# Tuning a minibinder against a VRR-NUC domain protein

A tyrosine on a target loop is the most distinctive residue of this site, offering both an aromatic ring to pack against and a hydroxyl for hydrogen bonding. The target is a VRR-NUC domain-containing protein from Oceanospirillales, and the binder is a helical minibinder of 79 residues. All structures and binding effects here are computed rather than measured, so they may be mistaken.

Target sequence: MRDREGSEQAAFFNWLRVRHPAVFDMAYHVPNGGSRKGGQKEGARLKAQGVKAGVPDICIAIPRGGYFGLYIEFKATPPHNAVVSVTQKAWLEKLASQGYKSVLCKGFDALKAEVEAYLSLPVTRALRE

Starting binder: SHEAQVDYLLKEVIRKHPRFGREVLRAYRRYKRALRRARPRDRRAVRRRFLRELRRLHRRHPGVNPGVLRRLLYVFTPQ

Structure prediction before any mutation:
């Protein structure tokens, strides 16, 4: 139960490394919220360093389909009603407003399918003159 | 290719935002006709007019996420 999301995410990054190594080099996880073990002083320190709650878990910094990149909020394979927090939803909307593709993926299979579909899109390019 | 990118982007915009997307497509078709008729030195002005029209169209469709406009402007802004 604990850390199923993390386990599925690790499996995704391993799959990406094997199947799409160039994409793997441009993909990363954003660790949100920091450690609670450090208490309120640790939280304040991380916030001062620019850590923000609710940022999507995964970024693929590759522009496709007219998008400038892909951000993914990832949830483990759970009941149908996996909850996206207000902060997480706000981040997906803000990223979309800036021209990123921002999506929610529930489970490893959905994550793979989304990434494969995104990578099949034409490279985002400006008009050349 | 840039043409493949434009095709995908316009189809996606029409699918997600049918009214806005159809207006963008009509504006794009007018832009393409204007480019064919323009002298090379006038092409920049023709593109600038199209970009202004895209902004006007988006203002008339406030339910369309601003990121859609950013993508359209980016693809049609010359490098």
């Amino acid at each position: 139960m604990r850390d199923r999301e993390g386990s599925e995410q690790a499996a995704f990054f391993n799959w990406l490394r094997v199947r799409h190594p160039a994409v793997f080099d441009m993909a990363y996880h954003v660790p949100n919220g920091g450690s609670r073990k450090g208490g309120q002083k640790e939280g304040a320190r991380l916030k001062a360093q620019g850590v923000k709650a609710g940022v999507p878990d995964i970024c693929i910094a590759i522009p496709r389909g007219g998008y400038f990149g892909l951000y993914i909020e990832f949830k483990a394979t759970p009941p149908h009603n996996a909850v996206v927090s207000v902060t997480q939803k706000a981040w997906l909307e803000k990223l979309a407003s800036q021209g990123y593709k921002s999506v929610l993926c529930k489970g490893f299979d959905a994550l793979k399918a989304e990434v494969e579909a995104y990578l099949s899109l034409p490279v985002t390019r400006a008009l050349r003159e | 290719s840039h043409e493949a990118q434009v095709d995908y982007l316009l189809k996606e915009v029409i699918r997600k935002h049918p009214r806005f997307g159809r207006e963008v497509l009509r504006a794009y078709r007018r832009y393409k006709r204007a480019l064919r008729r323009a002298r090379p030195r006038d092409r920049r002005a023709v593109r600038r007019r199209f970009l202004r029209e895209l902004r006007r169209l988006h203002r008339r469709h406030p339910g369309v996420n601003p990121g859609v406009l950013r993508r359209l402007l980016y693809v049609f802004t010359p490098q």

That tyrosine is the target's Y67. In the starting model, binder helix 1 reaches it with E12 and K16, while R71 on helix 4 lies against the same loop. The binder's N65, G67 and R70 meet the end of a target helix around S97. Binder residues H2, Q5 and Y74, along with its C-terminal end, line the target's tail from T124 to E129.

Each round mutates the parent sequence, meaning the best design so far. Mutations carry forward only when the variant ranks better.

## 1. E to K at position 12

This mutation in helix 1 ranks worse than the parent sequence. The binder's E12 packs against the target's Y67 and hydrogen bonds to it, whereas the lysine variant has no reliably modelled binding pose. A carboxylate can accept a hydrogen bond from a tyrosine hydroxyl, which a charged lysine cannot do. That loss, or the charge reversal itself, may explain the drop.

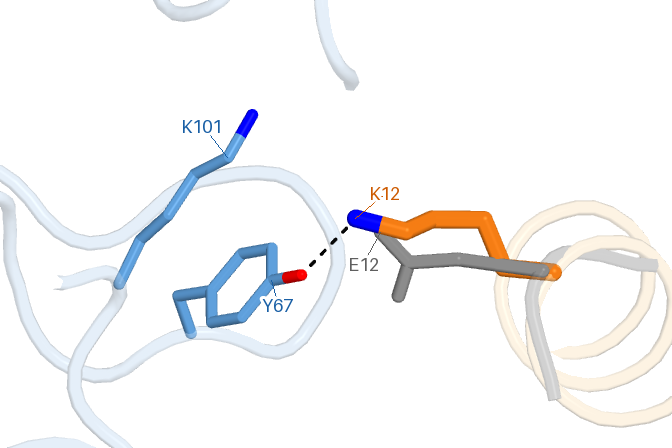
E to K at binder position 12 near target Y67 and K101, with the old side chain gray, the new one orange and target residues blue. Only one of the repeated predictions is pictured each time, with dashes for its possible hydrogen bonds; the text goes by what most predictions agree on, which may be fewer bonds.

## 2. R to N at position 47

Asparagine at this helix 3 position leaves the ranking about level. R47 rests on the target's L127 and forms a salt bridge with E129, while the shorter N47 only grazes L127. The salt bridge seems to contribute little, perhaps because water competes well for charges at the end of a chain. The parent keeps R47.

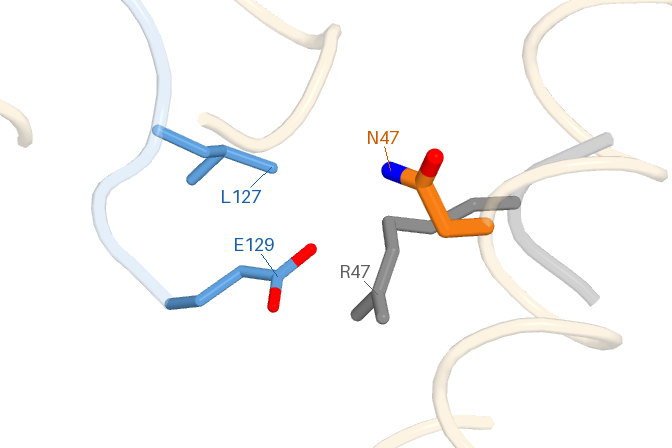
R to N at binder position 47, with target L127 and E129.

## 3. N to G at position 65

Predicted binding hardly changes with glycine in the loop before helix 4. N65 contacts the target's A96 and S97 and hydrogen bonds to the S97 backbone. Glycine makes no lasting contact, but the neighboring binder residue P66 now settles against S97, which may offset the loss. N65 stays.

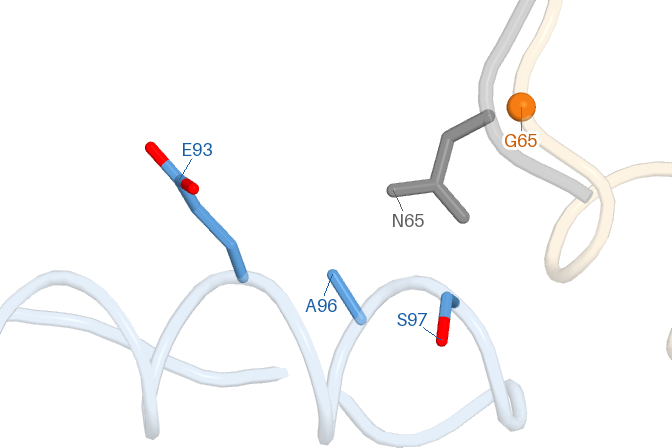
N to G at binder position 65, with target E93, A96 and S97.

## 4. K to E at position 16, R to F at position 70, F to W at position 76

Together these mutations rank far worse. In the parent, K16 hydrogen bonds to the target's Y67, R70 bonds to the S97 backbone and lies against Q98, and F76 just brushes L127.

The variant cannot be placed on the target with confidence, so its contacts are unknown. It reverses a charge near Y67, removes a hydrogen bond donor and enlarges an aromatic side chain. Any of these could be responsible.

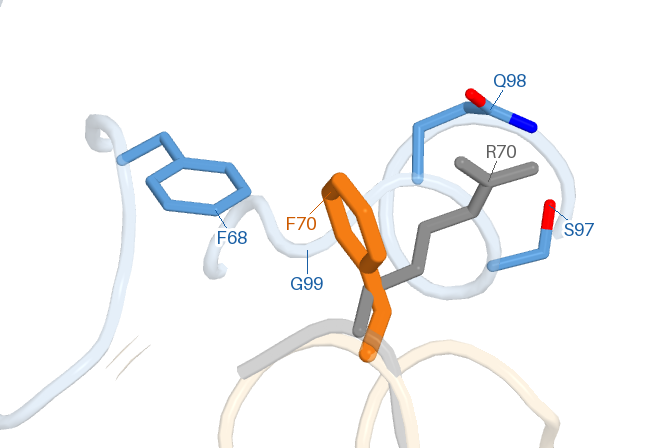
R to F at binder position 70, with target F68, S97, Q98 and G99.

## 5. T to S at position 77

Serine in the binder's C-terminal loop is predicted to boost binding. T77 only skims the target's A126 and L127, but S77 forms a backbone-to-backbone hydrogen bond with L127.

Because the new bond uses main-chain atoms, the side chain probably acts indirectly. Threonine branches at its beta carbon, and removing that methyl group may let the loop line up more easily with the target's tail. S77 joins the parent sequence.

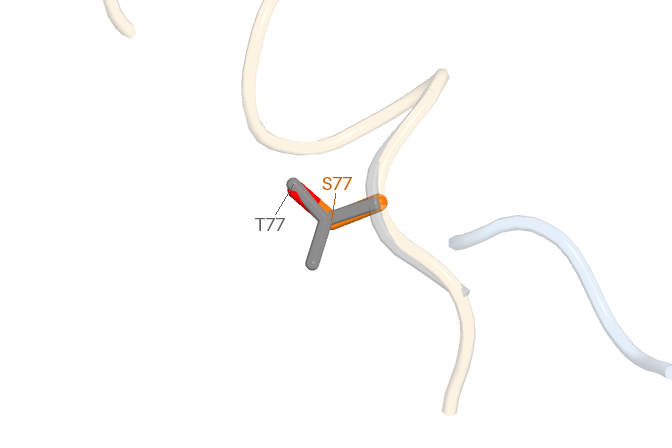
T to S at binder position 77, with no target residue near enough to be drawn.

## 6. Q to I at position 79

With isoleucine as its terminal residue, the binder ranks about the same. Both Q79 and I79 lie against the target's A126 and make a main-chain hydrogen bond with L127. That bond needs no particular side chain, which likely explains why a polar and a hydrophobic residue do equally well. Q79 is retained.

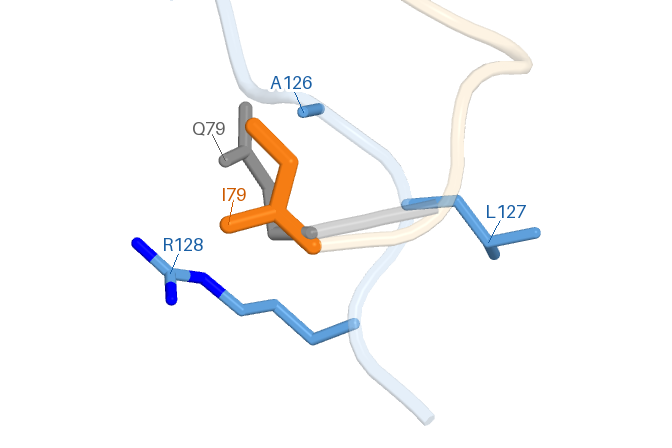
Q to I at binder position 79, with target A126, L127 and R128.

## 7. Y to F at position 8, K to Q at position 16, F to E at position 76

This combination is predicted to diminish binding sharply. The parent's Y8 sits against the target's G65 and L121, K16 bonds to Y67, and F76 has a glancing contact with L127. No dependable pose emerges for the variant.

Losing the Y8 hydroxyl or the K16 charge could matter, and so could placing a carboxylate where phenylalanine may support the binder's fold. Positions 16 and 76 also change in round 4, but neither round isolates them.

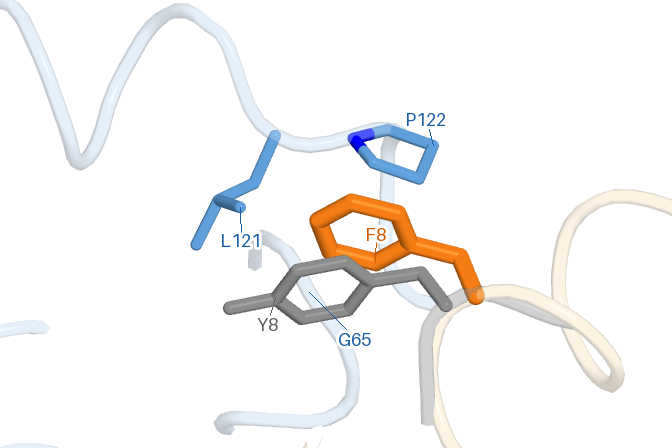
Y to F at binder position 8, with target G65, L121 and P122.

## 8. H to Y at position 2

Tyrosine at the start of helix 1 ranks far better. H2 packs against only L127 of the target, whereas Y2 spans R125, A126 and L127. Nearby, the binder's A4 gains contact with the target's P122, and Q5 loses its packing against R125.

The larger ring plausibly covers more of this extended tail, where backbone and aliphatic side-chain atoms offer a good surface for an aromatic group. Y2 is carried forward alongside S77.

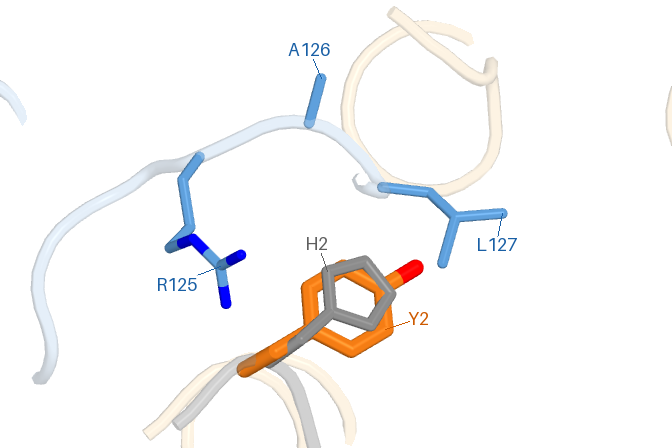
H to Y at binder position 2, with target R125, A126 and L127.

## 9. S to Q at position 1

The design ranks worse with glutamine as its first residue. S1 and Q1 each make only faint contact with the target's P122, so the contacts do not explain the result. Serine is good at capping the start of a helix, and losing that ability is one possible cause. S1 remains.

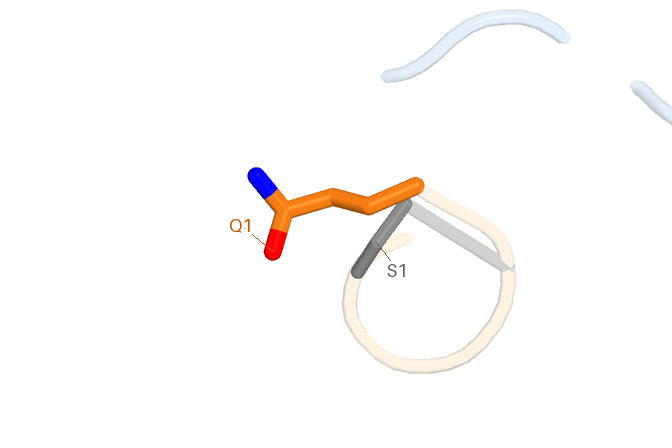
S to Q at binder position 1, with no target residue close enough to show.

## 10. L to I at position 9, K to M at position 32, R to K at position 70

These three mutations are jointly predicted to boost binding. L9 in helix 1 has no persistent target contact, while I9 lightly touches the target's G65 and G66. Position 32 in helix 2 stays off the interface with either residue. K70 packs against the target's S97 and Q98 but lacks the hydrogen bond that R70 makes to the S97 backbone.

That bond is therefore dispensable in this combination. The gain could come from interface fit or from the binder's own packing, and no single mutation can be credited. All three enter the parent sequence.

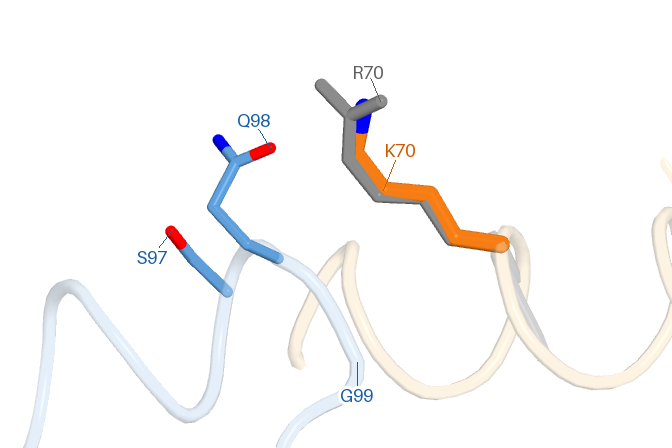
R to K at binder position 70, with target S97, Q98 and G99.

## 11. R to G at position 19

Glycine here in helix 2 makes no real difference to the ranking. Neither residue holds a contact with the target, although the binder's N65 loses its packing against the target's A96 in the variant. Glycine often destabilizes helices, but no such cost is apparent here. The parent is unchanged.

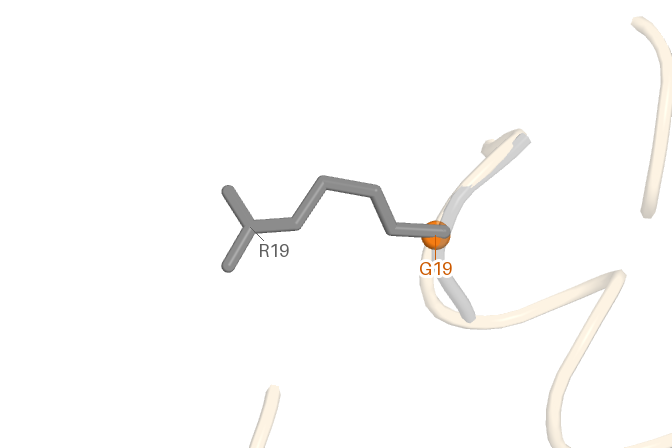
R to G at binder position 19, with no target residue in drawing range.

## 12. E to D at position 23

Shortening this acidic side chain leaves predicted binding about where it is. Position 23 also belongs to helix 2, and neither glutamate nor aspartate engages the target. Keeping the charge at a position outside the interface presumably disturbs little. E23 stays.

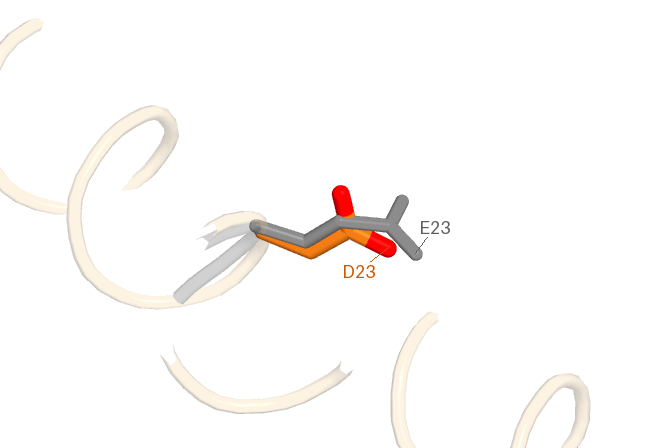
E to D at binder position 23, with no target residue nearby to draw.

## 13. V to T at position 13

The threonine variant ranks roughly even with the parent. Although it follows E12 in helix 1, position 13 makes no sustained target contact before or after. Threonine has nearly the shape of valine, which may be why the added hydroxyl is tolerated. The mutation is not kept.

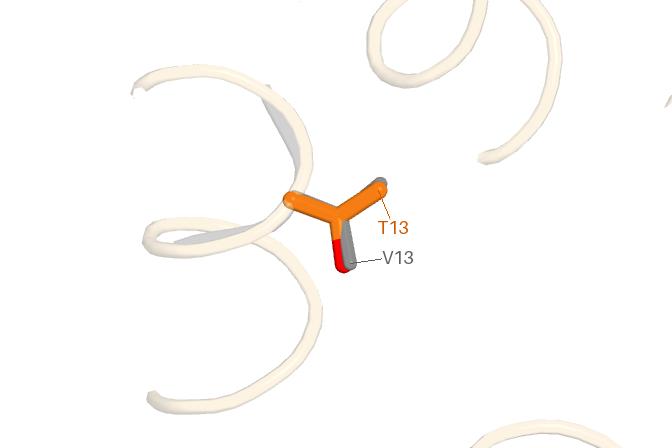
V to T at binder position 13, with no target residue close enough to include.

## 14. I to V at position 14

Valine at the next helix 1 position is also essentially neutral. Neither I14 nor V14 has a stable contact with the target. Both are hydrophobic and beta-branched, so the binder probably absorbs the loss of one carbon easily. The parent retains I14.

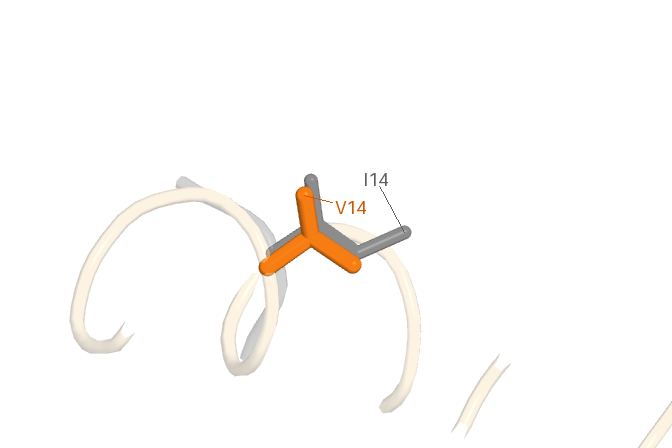
I to V at binder position 14, with the target too distant to be drawn.

## 15. E to Y at position 12

Tyrosine at this position is predicted to diminish binding greatly. E12 both hydrogen bonds to and packs against the target's Y67, while Y12 scarcely reaches it. The binder's Q5 gains contact with the target's P122, and N65 loses its packing against S97.

No useful stacking of the two tyrosines appears. Taken with the lysine in round 1, this suggests that Y67 is best served by glutamate's reach and its strongly accepting carboxylate. E12 stays in place.

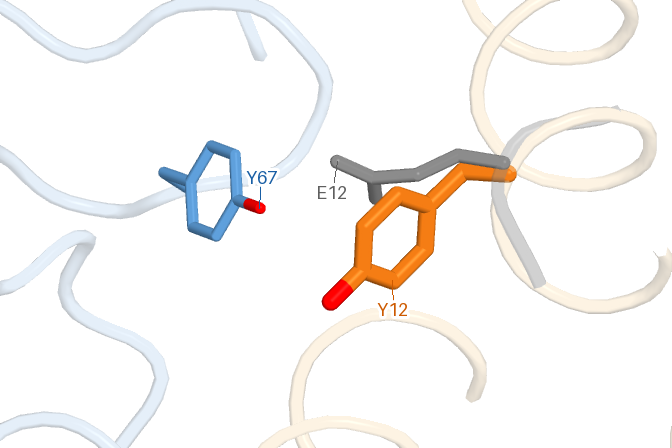
E to Y at binder position 12, with target Y67.

## 16. P to I at position 78

Replacing this loop proline gives a comparable ranking. P78 and I78 both rest against the target's E129, although the variant loses the main-chain hydrogen bond between binder V75 and target L127. The neighboring backbone bonds from S77 and Q79 may be enough to hold the tail. P78 is kept.

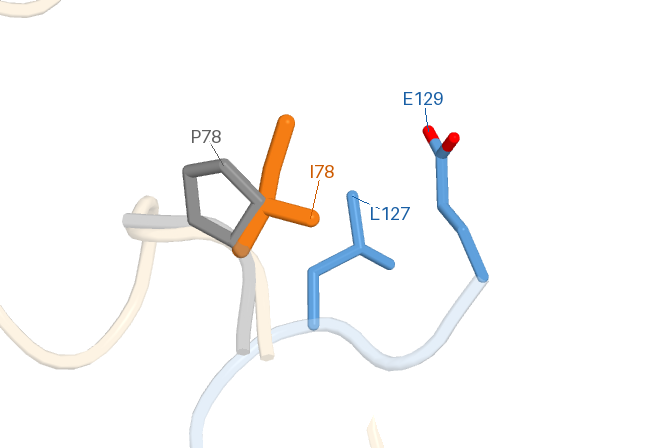
P to I at binder position 78, with target L127 and E129.

## 17. S to E at position 1, R to Q at position 71, V to D at position 75

The triple mutant ranks far worse. In the parent, R71 hydrogen bonds to the backbone of the target's G65 and G66 and packs against G66, Y67 and G99. V75 shares a main-chain bond with the target's L127, and S1 grazes P122. The variant yields no trustworthy bound arrangement.

Glutamine lacks arginine's reach and charge, so R71 is a natural suspect. However, aspartate is a poor substitute for a hydrophobic helix residue, and round 9 shows that position 1 can matter alone. The effects cannot be separated.

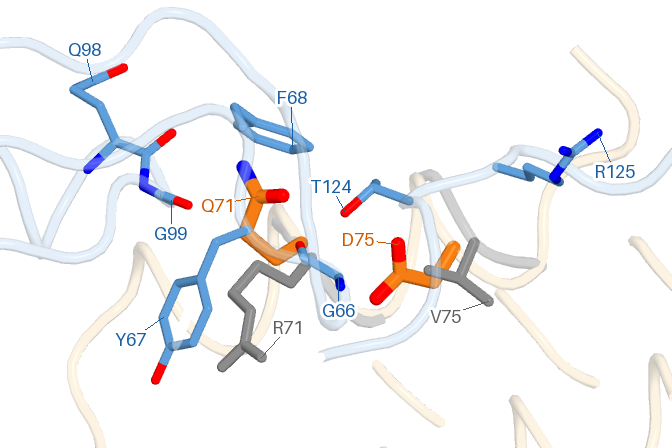
R to Q at binder position 71 and V to D at position 75, laid onto the earlier design's pose, with target G66, Y67, F68, Q98, G99, T124 and R125.

## 18. Y to W at position 74

A large fall in predicted binding follows this helix 4 mutation. W74 contacts the same target residues as Y74, namely F68, T124, R125 and A126. However, the binder's V75 and S77 both lose their backbone hydrogen bonds to L127, while Q5 and I9 gain packing against the target's G66.

The bulkier indole may shift the binder enough to pull the paired backbones out of alignment. Y74 remains.

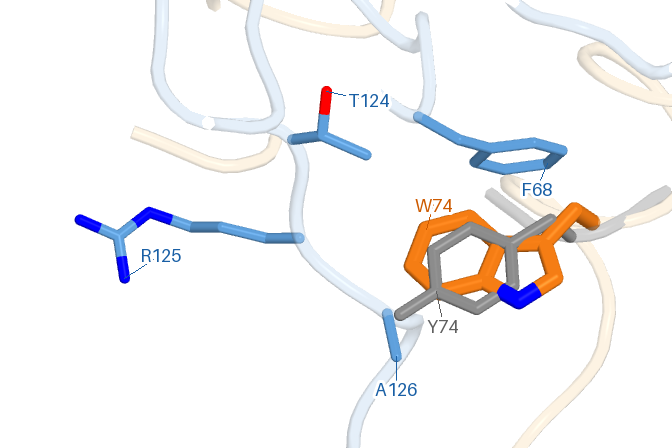
Y to W at binder position 74, with target F68, T124, R125 and A126.

## The resulting design

The best design is the one from round 10. It carries Y2, I9, M32, K70 and S77, ranks far better than the start, and has a confidently predicted interface.

Final binder: SYEAQVDYILKEVIRKHPRFGREVLRAYRRYMRALRRARPRDRRAVRRRFLRELRRLHRRHPGVNPGVLKRLLYVFSPQ

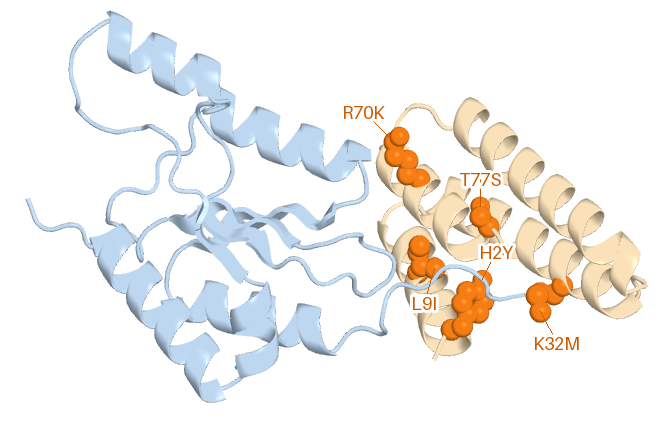
The whole final complex, with the target pale blue, the binder pale orange and side chains that differ from the start as orange spheres.

## What this target wants from a binder

Along the target's tail, the predictions favor aromatic packing combined with backbone pairing. Tyrosine at binder position 2 covers R125 to L127 and gives the largest gain from a single mutation. Binder positions 75, 77 and 79 hydrogen bond to L127 through their main chains, with serine preferred over threonine at 77. Position 74 favors tyrosine against the target's F68 and T124 to A126, where tryptophan appears too bulky.

At the target's Y67 loop, the predictions favor glutamate at binder position 12 over lysine or tyrosine. The binder's Y8 and R71 also contact this loop and are sensible to keep, although neither is mutated alone. Near the target's S97, binder G67 supplies a backbone bond, and lysine at 70 works as part of a combination.

The models tolerate the substitutions tried at binder positions 47, 65, 78 and 79, as well as those off the interface at 13, 14, 19 and 23. They argue against glutamine in place of S1, against the combinations that alter K16 and F76 or R71 and V75, and against added bulk that disrupts backbone pairing with the target's L127.